The target is a DnaD domain-containing protein from Bacillaceae.

Target sequence: MEKLEDYICRLSSKGFRLGEEAIGFIYFGKQLTSAPDWIVNIALENTLKAQKRFDGGFYISLLETLVNGKVSNRKEANQLMKEHGLQVS

Starting nanobody (VHH) binder, numbered sequentially along the chain: EVQLVESGGGVVQPGGSLRLSCAASGFAVSSNSLYWYRQAAGIERELIASISGDGNFVYVKSVKGRFTISRDNSENTMYLQMNSLRAEDTGLYYCAKPDFGRSFSSRLYGDEYFYWGQGTLVTVSS

The two are predicted to dock like this:
């Protein structure tokens, strides 16, 4: 499982440079929801795909949706996101 | 019929204190994440603090140690105690609740995934 810190670094190496404020917001959401890194990574990835930038409100709403849905793996997370109108395939 | 009504804003001097209230209806504050945002003139709303349904408290760096979020389940109300206020704390303060029924779309911005109150104005001036 990729750690959140490593995922953020990988995004930066691919040209998705998140500013200090955005990174702070990402960790804010992780702390608030007690989400494991793999769920946070899914929320962040799909926020960037849908919004083409980091949108804090979109990110935290998606993260809460995944946590409240009690998903236990990526397949369940993808299905839940699809049910909420996201393109995940 | 989710409703959020903020109150308690006013004019204070630097170093002063205020307590904001967010009265909720249509849901129980004890089982929902609630958020405090603020908006200074000419700036986008910024998240400043939150409490989860599980009782986790999170603050952004600029308010940590000065602001305290709490809730009173019997009054169905969330509070923000603001101490050691500074001029940069001036702004319109909103509480917000996630709208889990809203479909995610690339055309919607993050604030459209929440229910919002009307806001309460805090002015910190010498």
């Amino acid at each position: 499982m990729e750690k959140l810190e490593d995922y953020i670094c990988r995004l930066s190496s691919k040209g998705f440079r998140l500013g200090e404020e955005a990174i702070g917001f990402i960790y804010f959401g992780k702390q608030l929801t007690s989400a494991p890194d793999w769920i946070v990574n899914i929320a962040l990835e799909n926020t960037l795909k849908a919004q083409k930038r980091f949108d804090g409100g979109f990110y935290i709403s998606l993260l809460e949706t995944l946590v409240n849905g009690k998903v236990s793996n990526r397949k369940e997370a993808n299905q839940l996101m699809k049910e909420h109108g996201l393109q995940v395939s | 019929e989710v409703q959020l009504v903020e109150s308690g804003g006013g004019v204070v001097q630097p170093g002063g204190s205020l307590r904001l209230s967010c009265a909720a209806s249509g849901f129980a504050v004890s089982s929902n994440s609630l958020y405090w945002y603020r908006q200074a003139a000419g700036i986008e709303r910024e998240l400043i603090a939150s409490i989860s349904g599980d009782g986790n408290f999170v603050y952004v760096k600029s308010v940590k140690g000065r602001f305290t979020i709490s809730r009173d389940n019997s009054e169905n109300t969330m509070y923000l105690q603001m101490n050691s206020l500074r001029a940069e704390d001036t702004g319109l303060y909103y509480c917000a609740k996630p709208d889990f029924g809203r479909s995610f779309s690339s055309r919607l911005y993050g604030d459209e995934y929440f229910y919002w109150g009307q806001g309460t104005l805090v002015t910190v001036s010498s």

All structures and binding changes described here are computed rather than measured, and reflect how a predictive model rates the interface of each variant.

## Step 1: Ser50Val

Ser50Val appears to impair predicted binding severely. In the parent sequence, meaning the best design so far, Ser50 lies in the binder's CDR2 and rests against Phe28 and Leu32 on a target helix. Valine might seem a better partner for these hydrophobic residues, but the variant yields no reliable model of the complex. The space may be too tight for a branched side chain, and serine is retained.

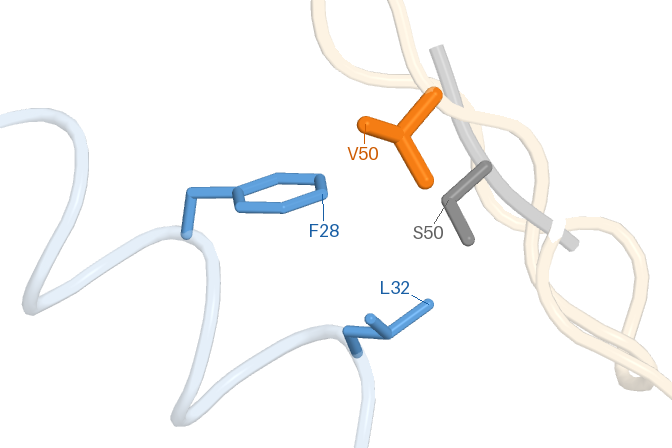
Ser50Val is shown beside target Phe28 and Leu32, with the old side chain in gray, the new one in orange and target residues in blue. Here and below, any dashes link polar atoms that lie close in one sampled model; only those that persist from model to model count as bonds in the text.

## Step 2: Phe114Leu

Relative to the parent sequence, Phe114Leu is predicted to bind far worse. Phe114, in CDR3, covers target Gly57 and Ile60, where the absence of a side chain on glycine exposes a patch of helix suited to a flat ring. With leucine, the binder cannot be placed with confidence. Hydrophobicity alone therefore seems insufficient, and the phenylalanine stays.

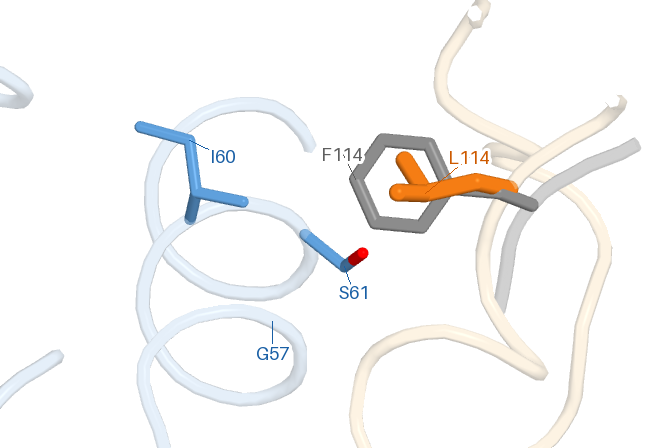
Phe114Leu is shown with target Gly57, Ile60 and Ser61.

## Step 3: Gly110Asp

For the Gly110Asp variant, modelled binding deteriorates sharply. The backbone of Gly110 in CDR3 forms a hydrogen bond to target Asp55, whereas the variant has no dependable bound arrangement. Aspartate would bring a second negative charge close to Asp55 and restrict a backbone that glycine leaves flexible. Either effect could account for the loss, and the substitution is discarded.

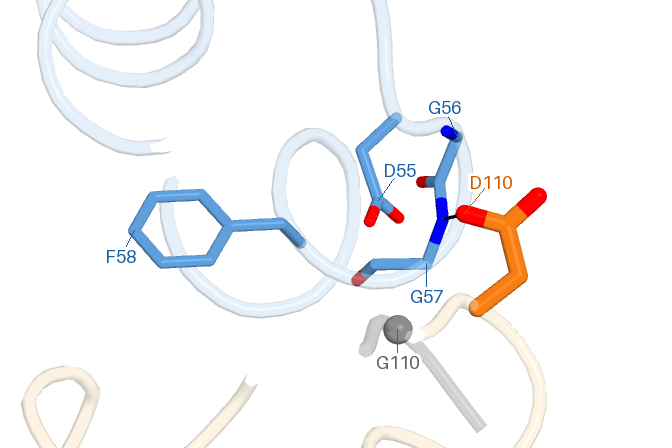
Gly110Asp is shown with target Asp55, Gly56, Gly57 and Phe58.

## Step 4: Leu108Arg

Leu108Arg appears to improve predicted binding greatly. At this CDR3 position, leucine and arginine make the same backbone hydrogen bond to target Gln51, so the contacts do not explain the gain. A charged side chain may suit an exposed part of the loop better than a hydrophobic one, although this is conjecture. The variant becomes the parent sequence.

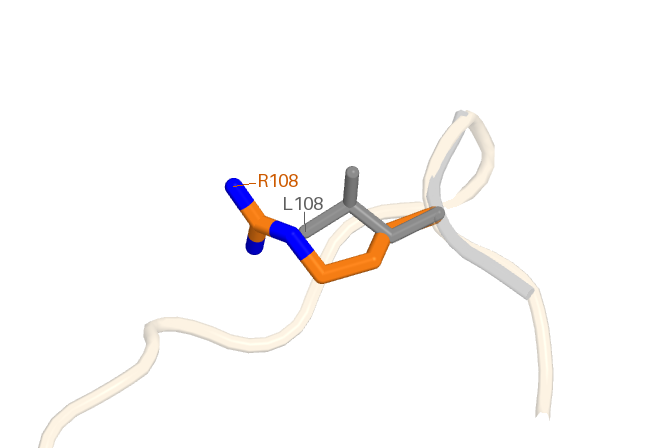
Leu108Arg is shown with no target residue near enough to be drawn.

## Step 5: Ser105Gly

Compared with the new parent sequence, Ser105Gly is expected to bind less well. Ser105 in CDR3 forms a hydrogen bond from its backbone to target Gln51. Glycine instead bonds to the backbone of target Gly85, while binder Phe100 gains contact with target Thr65. These additions apparently fail to compensate for the lost link to Gln51, or for a more flexible loop, and Ser105 is kept.

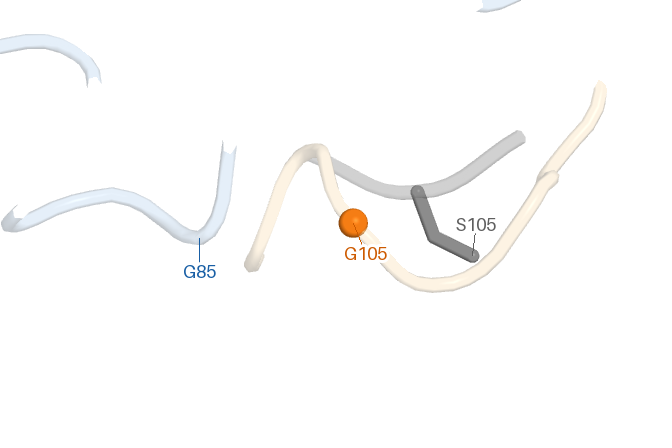
Ser105Gly is shown next to target Gly85.

## Step 6: Ser50Glu

For the Ser50Glu variant, computed binding falls steeply. The contacts of serine with target Phe28 and Leu32 give way to a complex too uncertain to interpret. Glutamate is both longer and charged, so it would probably crowd the site while burying a carboxylate against nonpolar side chains. The parent sequence is unchanged.

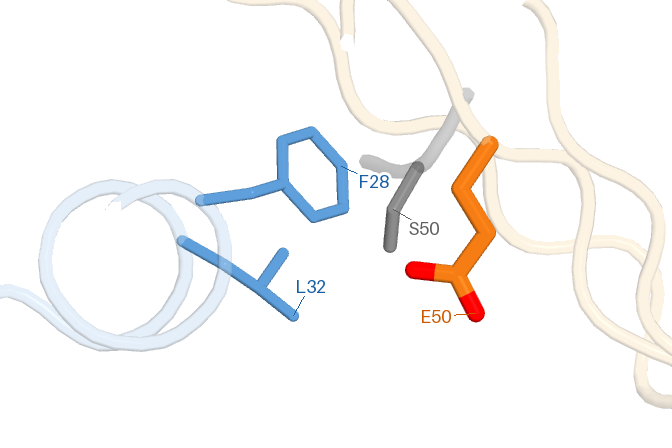
Ser50Glu is shown with target Phe28 and Leu32.

## Step 7: Tyr109Arg

Tyr109Arg appears to strengthen binding in the model. Tyr109 in CDR3 only grazes target Gln51, Arg53 and Asp55, and arginine retains just a marginal contact with Asp55. Attraction to that acidic residue may contribute, but no salt bridge is evident and the contacts are too slight to establish a cause. Arg109 is carried forward alongside Arg108.

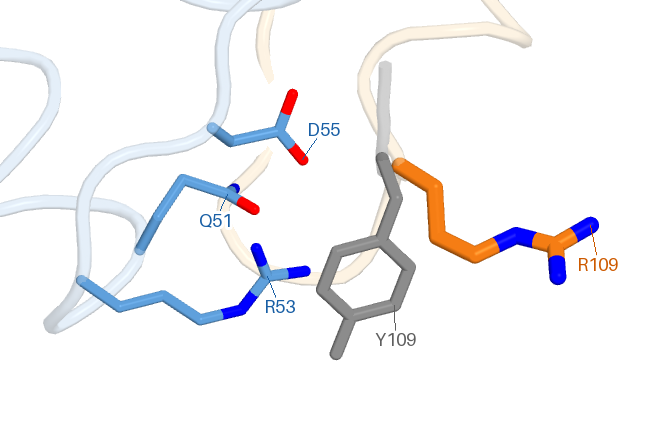
Tyr109Arg is shown with target Gln51, Arg53 and Asp55.

## Step 8: Arg108Leu

Relative to the parent sequence, the reversion Arg108Leu is predicted to bind much more weakly. Position 108 keeps its backbone hydrogen bond to target Gln51, but nearby binder Ser106 loses its own bond to that residue. Arginine may therefore act indirectly, through the conformation of CDR3. The neighbouring Arg109 does not seem to replace it, and Arg108 remains.

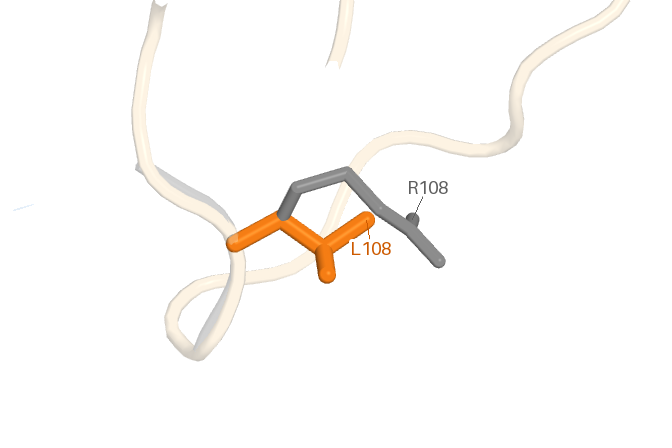
Arg108Leu is shown without target residues, as none lies close enough.

## Step 9: Ser106Asp

For the Ser106Asp variant, predicted binding deteriorates markedly. This CDR3 residue exchanges its backbone hydrogen bond to target Gln51 for packing against target Ala50. Binder Ser105 also loses its bond to Gln51, and binder Arg109 comes near the similarly charged target Arg53. The added negative charge plausibly disturbs the loop beyond the substituted position, and the variant is set aside.

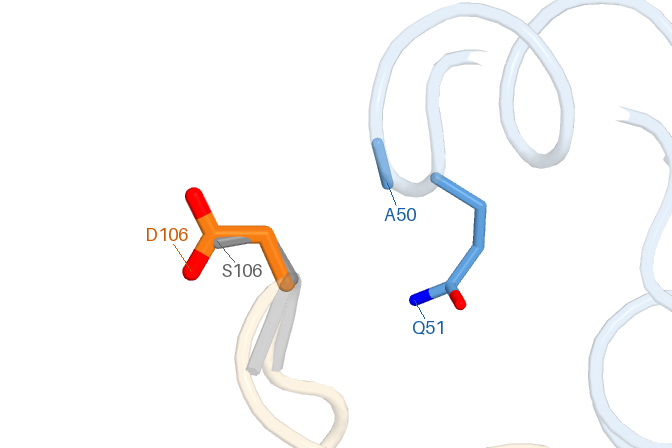
Ser106Asp is shown with target Ala50 and Gln51.

## Step 10: Pro98Leu

Pro98Leu appears to improve computed binding. Pro98, near the start of CDR3, scarcely reaches target Glu64, whereas leucine lies against Ile60, Ser61 and Glu64 of the target helix. The longer hydrophobic side chain probably fills space that proline leaves empty, and release of the proline's backbone constraint may also help. Leu98 joins the two arginines in the parent sequence.

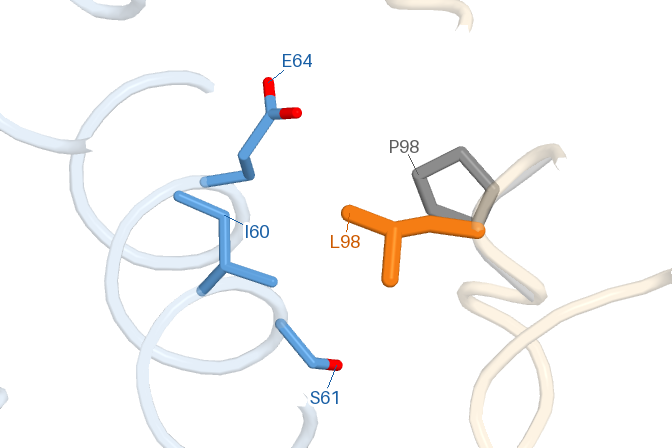
Pro98Leu is shown with target Ile60, Ser61 and Glu64.

## Step 11: Arg108Leu in the Leu98 background

Against the updated parent sequence, Arg108Leu is expected to bind worse. Here the backbone hydrogen bond from position 108 to target Gln51 is lost, leaving leucine with only a glancing contact. The penalty is smaller than in step 8, perhaps because Leu98 supplies additional packing. Arginine is nevertheless favoured in each background examined, and it is kept.

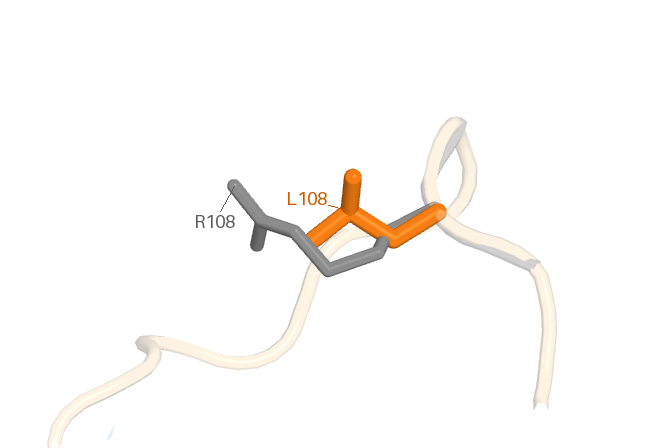
Arg108Leu is shown with no target residue within drawing range.

## Step 12: Ser50Ile

For the Ser50Ile variant, modelled binding weakens drastically. Isoleucine still touches target Leu32 but no longer meets Phe28. The disruption extends to other binder residues, as Tyr35 and Asn56 lose their packing against Leu32, and framework Leu47 loses contact with Phe28. This pattern suggests that extra bulk at position 50 wedges the surfaces apart, even when the side chain is hydrophobic. Serine is again retained.

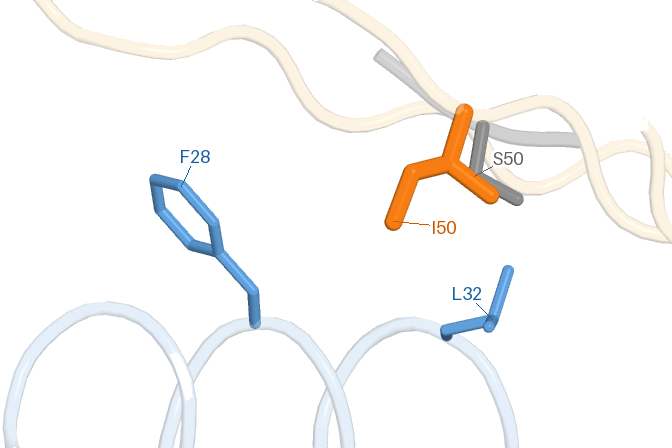
Ser50Ile is shown with target Phe28 and Leu32.

## Step 13: Phe104Leu

Phe104Leu appears to cause a large loss of predicted binding. Phe104 in CDR3 nestles among target Phe58, Ser61, Leu62, His84 and Leu86, and its backbone forms a hydrogen bond with that of His84. The leucine variant has no well-defined position on the target. A smaller aliphatic side chain probably cannot fill this largely hydrophobic pocket or reproduce its aromatic contacts, and the substitution is not adopted.

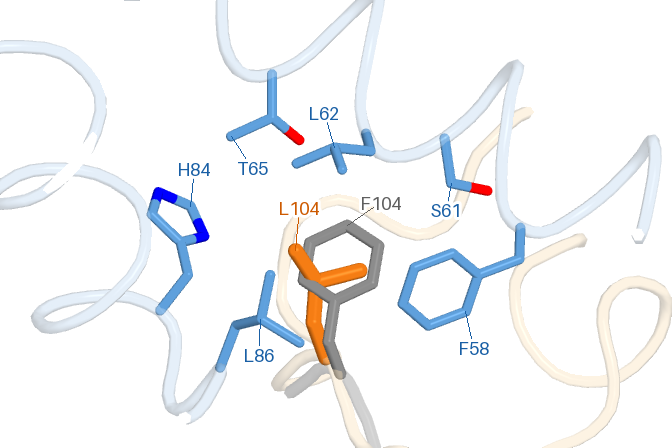
Phe104Leu is shown with target Phe58, Ser61, Leu62, Thr65, His84 and Leu86.

## Step 14: Ser106Thr

Relative to the parent sequence, Ser106Thr is predicted to bind about equally well. Like aspartate in step 9, threonine gives up the backbone hydrogen bond to target Gln51 and leans on target Ala50. That exchange alone thus seems tolerable, which implicates the charge of aspartate, or the accompanying loss of the Ser105 bond, in the earlier result. With no clear gain, Ser106 stays.

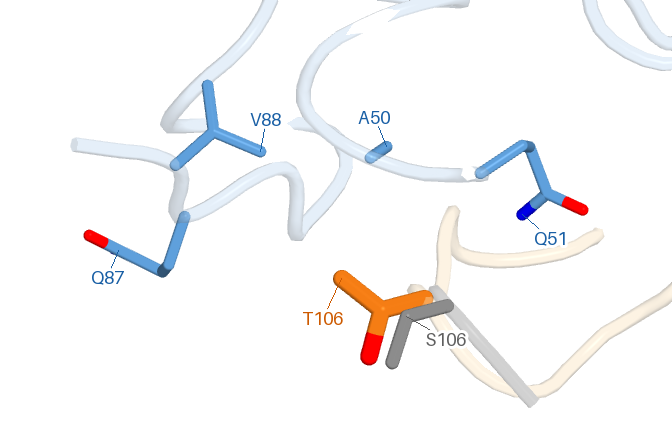
Ser106Thr is shown with target Ala50, Gln51, Gln87 and Val88.

## Step 15: Phe104Ser

For the Phe104Ser variant, computed binding declines severely. Serine removes the ring that sits between target Phe58, Leu62, His84 and Leu86, and no trustworthy complex emerges. Its backbone could in principle still bond to His84, but the small polar side chain would leave the pocket mostly vacant. Together with step 13, this suggests a need for a large aromatic residue, and Phe104 is preserved.

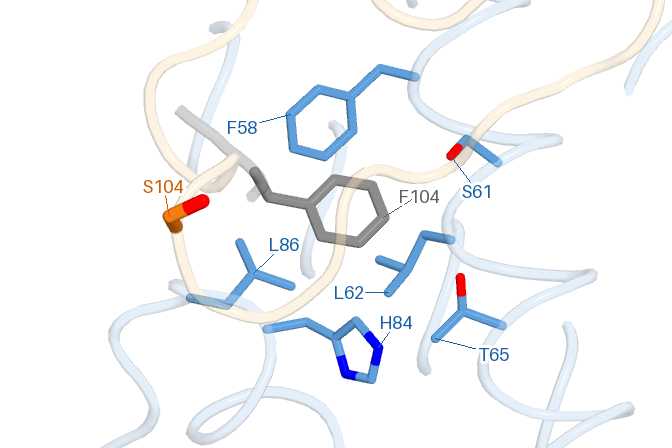
Phe104Ser is laid onto the pose of the parent sequence, with target Phe58, Ser61, Leu62, Thr65, His84 and Leu86.

## Step 16: Ser50Leu

Ser50Leu appears to reduce modelled binding greatly. Whereas serine fits against target Phe28 and Leu32, leucine leaves the placement of the binder unresolved. Leucine branches farther from the backbone than valine or isoleucine, so the likely problem shared by all four replacements at this position is their size. The parent sequence stands.

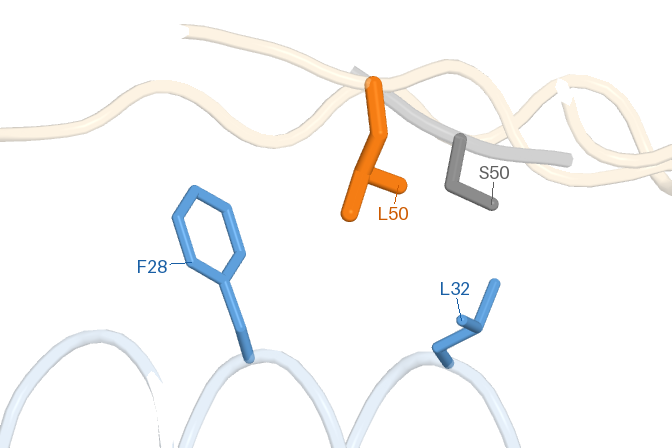
Ser50Leu is shown with target Phe28 and Leu32.

## The resulting design and the preferences of the target

The best design of the series combines Pro98Leu, Leu108Arg and Tyr109Arg, all in CDR3. It is predicted to bind far better than the starting nanobody, and its interface is modelled with confidence.

Final sequence: EVQLVESGGGVVQPGGSLRLSCAASGFAVSSNSLYWYRQAAGIERELIASISGDGNFVYVKSVKGRFTISRDNSENTMYLQMNSLRAEDTGLYYCAKLDFGRSFSSRRRGDEYFYWGQGTLVTVSS

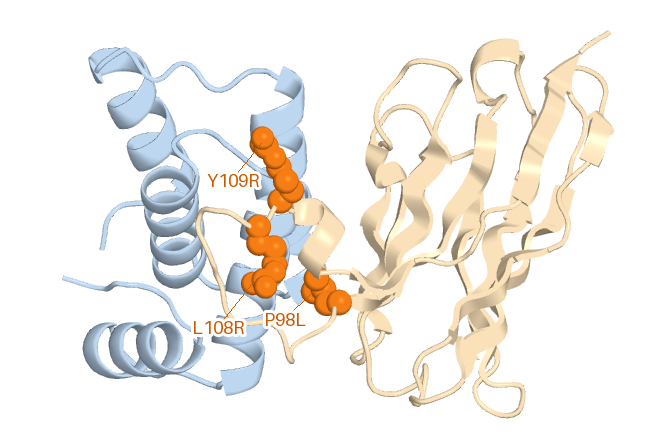
The whole final complex is shown with the target in pale blue, the binder in pale orange and the side chains introduced by Pro98Leu, Leu108Arg and Tyr109Arg as orange spheres.

The predictions favour a binder that fits closely against two helical surfaces of the target. On the surface bearing Phe28 and Leu32, binder Tyr35, Leu47, Val58 and Val60 provide hydrophobic packing, while position 50 is best kept as small as serine. On the surface running from Gly57 to Glu64, the preference is for aromatic rings at binder positions 104 and 114 and for leucine over proline at 98. Binder Phe100 and Tyr113 add packing there, and Ser33 and Tyr35 form hydrogen bonds to target Glu64, although no substitution tests their importance.

Around target Gln51 and Asp55, CDR3 binds mainly through its backbone. The favoured residues are serine at 105, serine or threonine at 106, glycine at 110, and arginine at both 108 and 109. The contacts explain the arginines poorly, particularly as Arg109 lies near the positive charge of target Arg53 in the final model. Overall, the predictions argue against added bulk at binder position 50, smaller nonaromatic residues at 104 or 114, glycine at 105, leucine at 108, and aspartate at 106 or 110.